An Antibody Fv against an F420H(2)-Dependent Quinone Reductase, Step by Step

Target, an F420H(2)-dependent quinone reductase from Mycobacteriaceae (possibly one domain of it): MSSAVVTPELLLVSTGAKTGRRRTTPLTYFTDGDRAVVVASNYGGSRHPAWYYNVLANPRVTISAGGYTGTFVGHEASGAERDRLWNLAKSFIPSYADYERLAGGRTIPVLTFTETD

Starting binder, an antibody Fv made of VH and VL: VH: EVKLLESGPGLVAPSESLSITCTISGFSVDEPGVSWIRQPPGKGLEWLGVIYLADDPSFNSLFKSRLSITRDNSKSQVFLEMDSLQTDDTAMYYCAKDKDTYGPAYWGQGTSVTVSS VL: EIVMTQSPKFMSTSIGDRVNITCKATQNTWIDITWYQQKPGQSPQALIFLASLRSTGVPARFTGSGSGTDFTLTINNVKSEDLADYFCLQDNDDLDTFGSGTKLEIK

Residues were numbered sequentially along each chain. The site on the target was a run of strand from Leu11 to Pro26, interrupted by a loop at Ala17, Lys18 and Thr19, with Thr62, Ser64 and Thr69 alongside. Its most striking feature was three arginines in a row, Arg21, Arg22 and Arg23. Around them lay small polar threonines and a few greasy spots such as Leu11 and Val13.

In the starting model, VH Asp98 and VL Asp91 both formed salt bridges with target Arg22. VH Tyr52 packed against Gly20 and Arg21, VH Ser58 hydrogen-bonded to Arg21, and VH Leu53 paired backbone to backbone with Thr19. VH Thr101 touched Val13 and Ser14 and hydrogen-bonded to Thr62. On the light chain, Trp30 covered Leu11, Thr24 and Pro26, Asp32 hydrogen-bonded to Thr24, and Leu50 and Leu53 rested on Thr62 and Thr69. The structures and the shifts in binding described here all came from a prediction model's view of each variant's interface, and nothing was measured. At each step, the parent sequence was the best design so far.

Step 1 made two changes, VH Gly103 to His in CDR-H3 and VL Asp91 to Thr in CDR-L3. Quick pass on the pair: it was predicted to hurt binding, so the parent sequence stayed. Gly103 had made only slight contact with target Arg22, while Asp91 held that arginine in a salt bridge. Neither new side chain was placed with confidence. Thr carries no charge, so the lost salt bridge may have mattered, though the two changes were not separated.

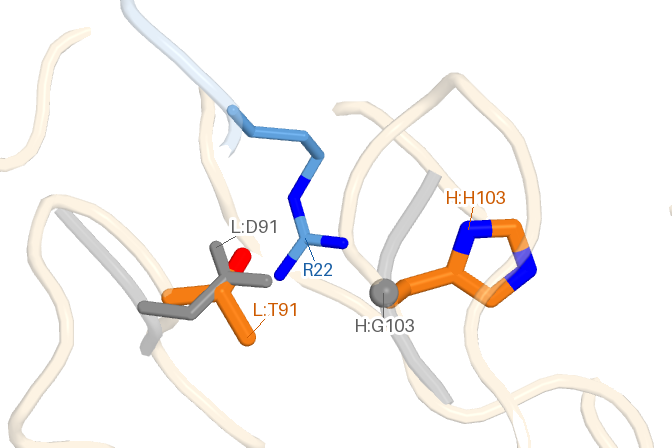
VH Gly103 to His and VL Asp91 to Thr near target Arg22, laid onto the earlier pose, with the old side chains gray, the new ones orange and the target blue. Only one of the repeated predictions is pictured each time, with dashes for its possible hydrogen bonds; some don't hold up in repeat predictions, and the text doesn't count them.

Step 2 changed VH Tyr52 to Asn in CDR-H2. Relative to the parent sequence, this variant was predicted to bind worse, and it was not kept. Tyr52 had packed on target Gly20 and Arg21, whereas the model gave no clear placement for Asn52. Asn is smaller and has no aromatic ring, which may have left Arg21 less well covered in this sequence.

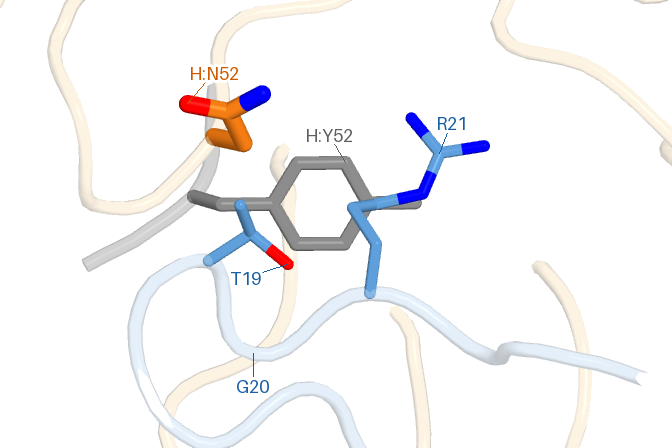
VH Tyr52 to Asn, with target Thr19, Gly20 and Arg21.

Step 3 combined VH Asp98 to Tyr in CDR-H3 with VL Leu50 to Ile in CDR-L2. Think of the pair as a predicted downgrade to binding; the parent sequence was retained. Asp98 had formed a salt bridge with target Arg22, and Leu50 had packed on Thr62. Neither replacement settled into a reliable position. Tyr cannot supply the negative charge that Asp98 offered Arg22, a likely part of the loss, but the share owed to Leu50 is unknown.

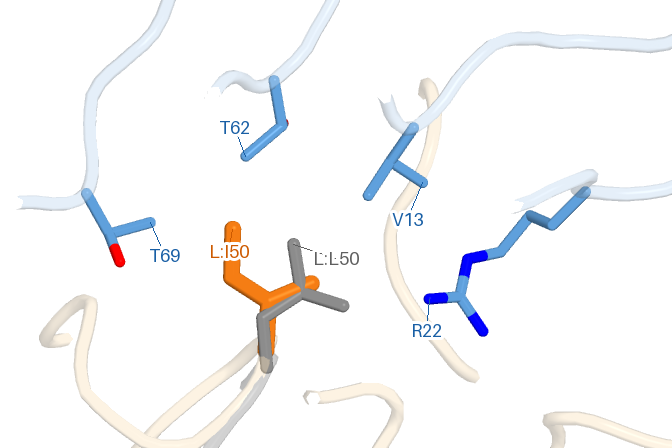
VL Leu50 to Ile, with target Val13, Arg22, Thr62 and Thr69.

Step 4 paired VH Gly103 to Ala with VL Ser52 to Asn in CDR-L2. Quick pass on these two: they were predicted to be binding-neutral, and neither was carried forward. Ala103 kept the same slight contact with target Arg22 that Gly103 had. Asn52 did more than Ser52, which had only grazed Thr69: its side chain hydrogen-bonded to Thr69 and to the backbone of Gly67. Meanwhile, VH Thr101 lost its packing on Val13. The gain and the loss may have offset each other.

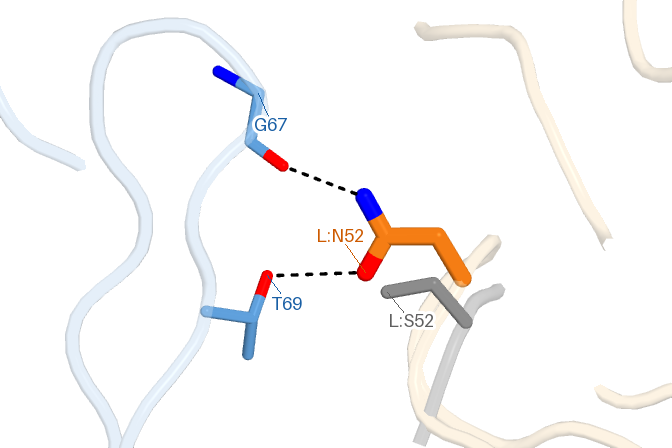
VL Ser52 to Asn, with target Gly67 and Thr69.

Step 5 changed VH Tyr52 to Leu and VL Asp94 to Ser in CDR-L3. Relative to the parent sequence, the double variant was expected to bind worse, and it was dropped. Tyr52 had packed on target Gly20 and Arg21, and Asp94 had sat at the edge of Arg21. Neither Leu52 nor Ser94 was modelled in a dependable position. Both changes took away something that could suit an arginine, an aromatic ring in one case and a negative charge in the other, but the model does not say which counted more.

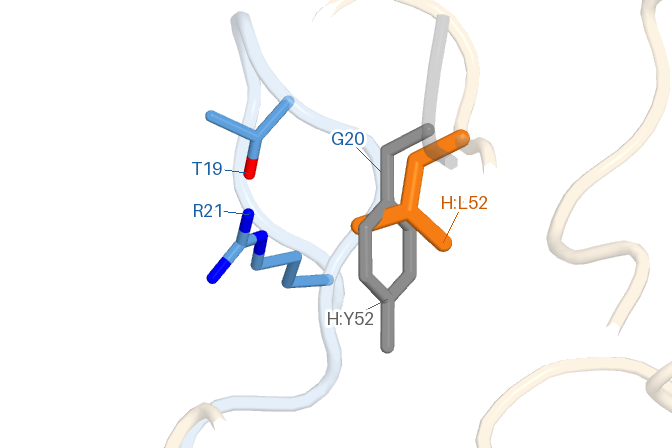
VH Tyr52 to Leu, with target Thr19, Gly20 and Arg21.

Step 6 changed VL Asp32 to Ser in CDR-L1. Think of it as a predicted downgrade to binding, so Asp32 stayed. Asp32 had hydrogen-bonded to target Thr24, and no firm contact was modelled for Ser32. Ser is polar too, but it is shorter and uncharged, and the missing negative charge may have cost something so close to the arginines.

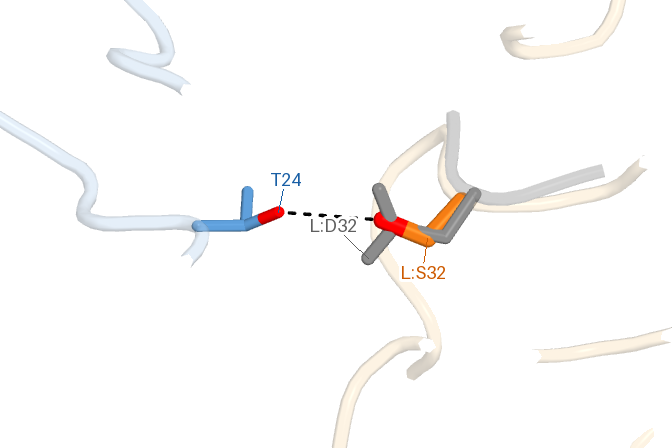
VL Asp32 to Ser, with target Thr24.

Step 7 changed VL Trp30 to Val in CDR-L1. Quick pass on this one: it was predicted to hurt binding, and the parent sequence was unchanged. Trp30 had spread over target Leu11, Thr24 and Pro26, but Val30 had no confident placement there. Val is hydrophobic but much smaller, so it was probably too short to cover the same patch.

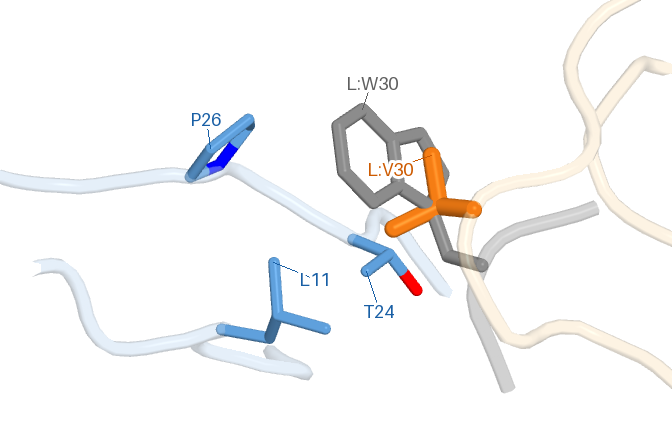
VL Trp30 to Val, with target Leu11, Thr24 and Pro26.

Step 8 made two changes, VH Thr101 to Ile in CDR-H3 and VL Trp30 to Gln. Relative to the parent sequence, the pair was predicted to bind worse and was set aside. Thr101 had packed on target Val13 and Ser14 and hydrogen-bonded to Thr62; Trp30 had covered Leu11, Thr24 and Pro26. Neither set of contacts was confidently replaced. Ile cannot make a side-chain hydrogen bond, and Gln is a polar stand-in for a greasy residue, so either change could have contributed.

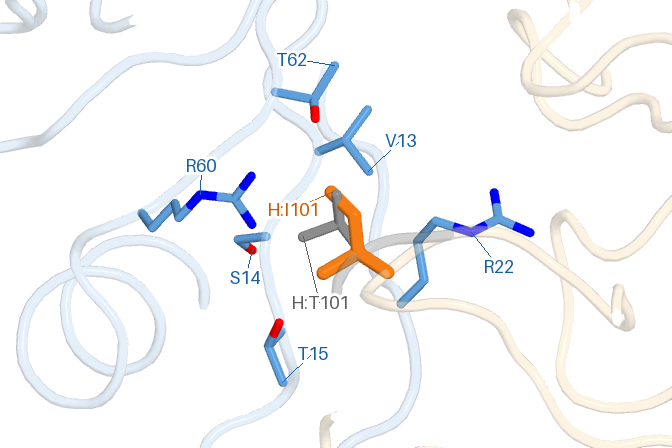
VH Thr101 to Ile, with target Val13, Ser14, Thr15, Arg22, Arg60 and Thr62.

Step 9 changed VH Gly33 to Pro in CDR-H1. Think of it as a predicted upgrade to binding, and Pro33 joined the parent sequence. Gly33 had made no lasting contact with the target, and Pro33 gained only a light touch on Gly20. So small a contact does not really explain the improvement.

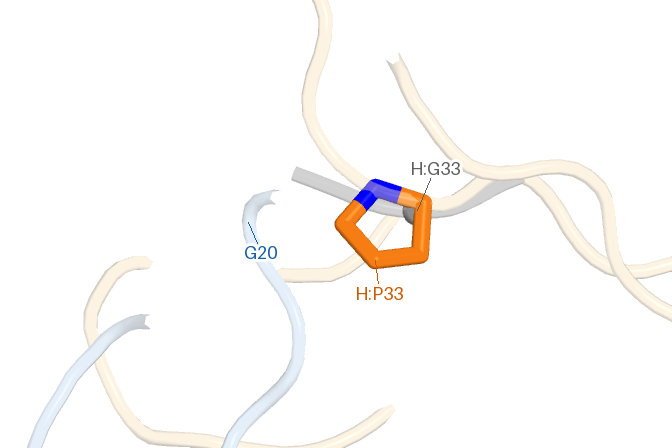
VH Gly33 to Pro, with target Gly20.

Step 10 changed VH Pro33 to Asn and VH Leu53 to Thr in CDR-H2. Quick pass on the two together: they were predicted to be binding-neutral, so Pro33 and Leu53 both stayed. The side chain of Asn33 hydrogen-bonded to the backbone of target Gly20, where Pro33 had made only slight contact. Thr53, however, lost Leu53's backbone pairing with Thr19 and merely brushed Thr19 and Gly20. One contact gained and one lost may have evened out.

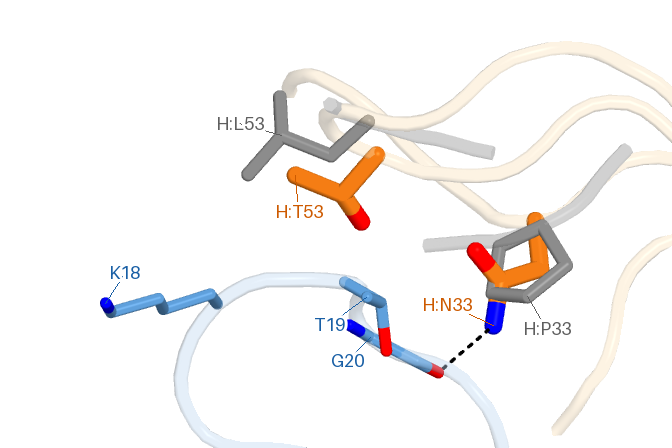
VH Pro33 to Asn and VH Leu53 to Thr, with target Lys18, Thr19 and Gly20.

Step 11 changed VL Trp30 to Arg and VL Asp94 to Trp. Relative to the parent sequence, this variant was predicted to bind far worse, and it was rejected. Trp30 still covered target Leu11, Thr24 and Pro26 in the parent sequence, and Asp94 now packed on Arg21 and formed a salt bridge with it. Neither new residue had a trustworthy position. The pair added a positive charge and removed a negative one beside a strongly positive site, a plausible reason for so large a drop.

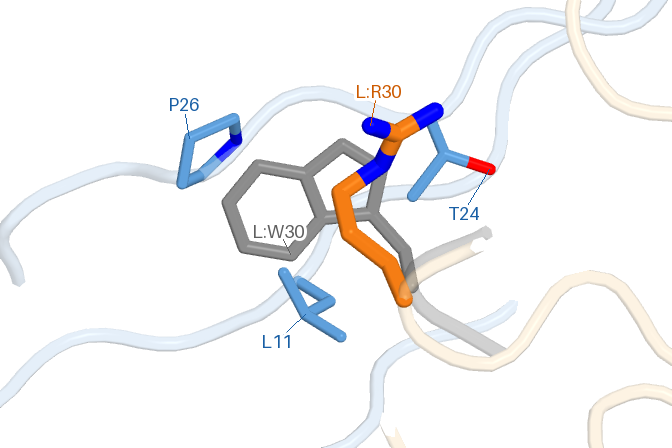
VL Trp30 to Arg, laid onto the earlier pose, with target Leu11, Thr24 and Pro26.

Step 12 changed VH Tyr52 to Asn and VL Trp30 to Leu. Think of the pair as a predicted upgrade to binding; both changes entered the parent sequence. Leu30 kept the contacts of Trp30 with target Leu11, Thr24 and Pro26, and Asn52 packed on Thr19 as well as Arg21. Elsewhere, VH Pro33 now packed on Arg21, and VL Asp96 formed a salt bridge with it. VL Asp94 exchanged its salt bridge with Arg21 for a backbone hydrogen bond, and VH Thr101 lost its packing on Ser14. Leu is hydrophobic and longer than Val, which may be why it could still cover the patch. Asn52 alone had been predicted to hurt in step 2, before Pro33 was present, so its own effect here remains open.

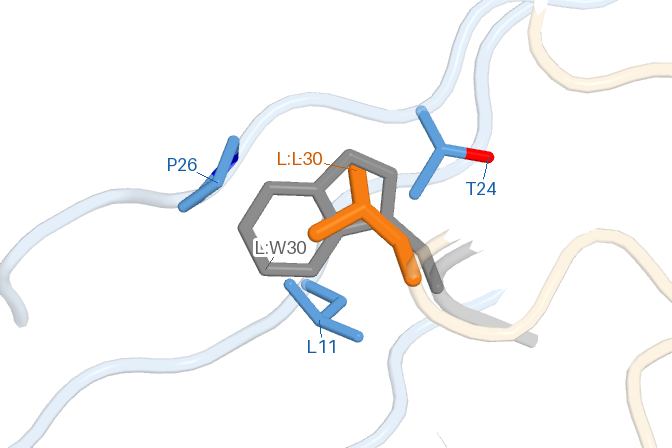
VL Trp30 to Leu, with target Leu11, Thr24 and Pro26.

Step 13 changed VH Asp30 to Thr in CDR-H1 and VH Leu53 to Ile. Quick pass on the two: they were predicted to be binding-neutral, and the parent sequence did not change. Residue 30 made no stable contact with the target in either form. Ile53 kept the backbone pairing with target Thr19 and the packing on Thr19 and Gly20, and also reached Lys18. Leu and Ile are alike in size and greasiness, which fits the flat result.

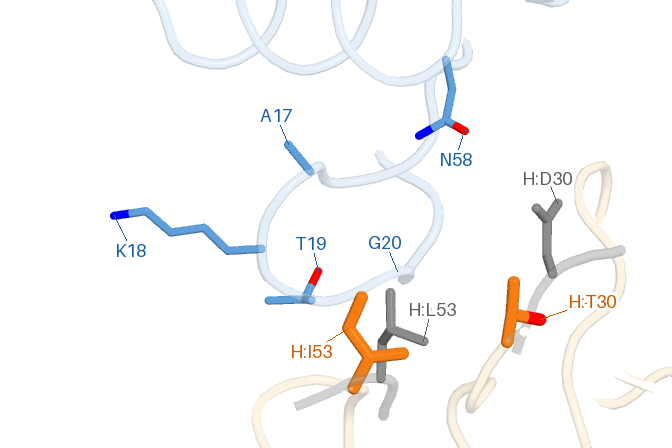
VH Asp30 to Thr and VH Leu53 to Ile, with target Ala17, Lys18, Thr19, Gly20 and Asn58.

Step 14 changed VH Ala54 to Asp and VH Ser58 to Asp, both in CDR-H2. Relative to the parent sequence, the double variant was predicted to bind better, and both changes were kept. Ala54 had lightly touched target Lys18 and Thr19; Asp54 packed on Lys18 and paired with it backbone to backbone. Ser58 had only grazed Arg21, whereas Asp58 formed a salt bridge with it. Two negative charges beside a lysine and an arginine offer a sensible explanation, though the changes were not tested apart.

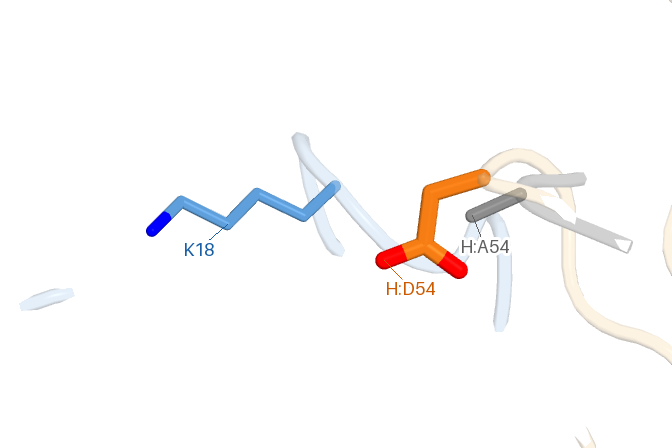
VH Ala54 to Asp, with target Lys18.

Step 15 changed VL Leu30 to Arg and VL Asp32 to Ala. Think of the pair as a predicted downgrade to binding, and a large one; neither change was kept. Arg30 still packed on target Leu11, Thr24 and Pro26, so lost contact there is not the explanation. Asp32 had packed on Arg22, formed a salt bridge with it and hydrogen-bonded to Thr24, while Ala32 only skimmed Thr24. Adding a positive charge and removing a negative one probably worked against this basic site.

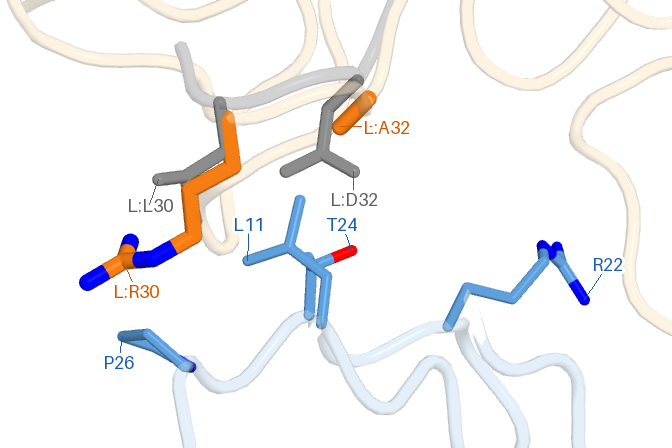
VL Leu30 to Arg and VL Asp32 to Ala, with target Leu11, Arg22, Thr24 and Pro26.

The best design was therefore the one from step 14, predicted to bind far better than the starting sequence. It carried VH Pro33, Asn52, Asp54 and Asp58, and VL Leu30.

Final binder: VH: EVKLLESGPGLVAPSESLSITCTISGFSVDEPPVSWIRQPPGKGLEWLGVINLDDDPDFNSLFKSRLSITRDNSKSQVFLEMDSLQTDDTAMYYCAKDKDTYGPAYWGQGTSVTVSS VL: EIVMTQSPKFMSTSIGDRVNITCKATQNTLIDITWYQQKPGQSPQALIFLASLRSTGVPARFTGSGSGTDFTLTINNVKSEDLADYFCLQDNDDLDTFGSGTKLEIK

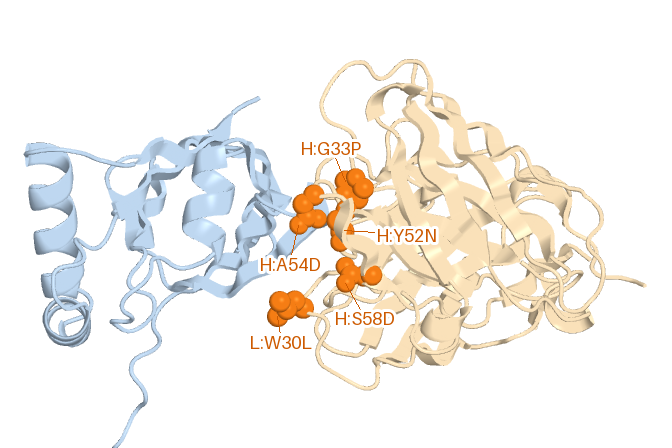
The whole final complex, with the target pale blue, the binder pale orange and the side chains that differ from the start shown as orange spheres.

Above all, the predictions favored negative charge facing the target's arginines. In the final model, VH Asp58 and VL Asp96 held Arg21, VL Asp32 and Asp91 held Arg22, and VL Asp94 held Arg23. Asp32 had the clearest support, since changing it alone to Ser was predicted to hurt. Replacements at Asp91 and Asp94 also lost, but always alongside another change. VH Asp98 bridged Arg22 at the start but was not among the final contacts, so its role is less certain.

VL position 30 called for a hydrophobic side chain long enough to cover Leu11, Thr24 and Pro26. Trp and Leu served, Val alone fell short, and variants with Gln or Arg there also lost, though each carried a second change. VL Leu50 and Leu53 added greasy contact near Val13, Thr62 and Thr69. In CDR-H2, Asp54 beside Lys18 and Asp58 beside Arg21 were favored as a pair. Position 53 tolerated Leu or Ile, and perhaps Thr. Position 52 depended on its surroundings: Asn lost in the starting sequence but was accepted later, together with Leu30. Pro33 was favored for reasons the contacts do not make plain.

What the predictions advised against was adding positive charge near the arginine run, giving up an aspartate that faces it, or shrinking the hydrophobic cover at VL position 30.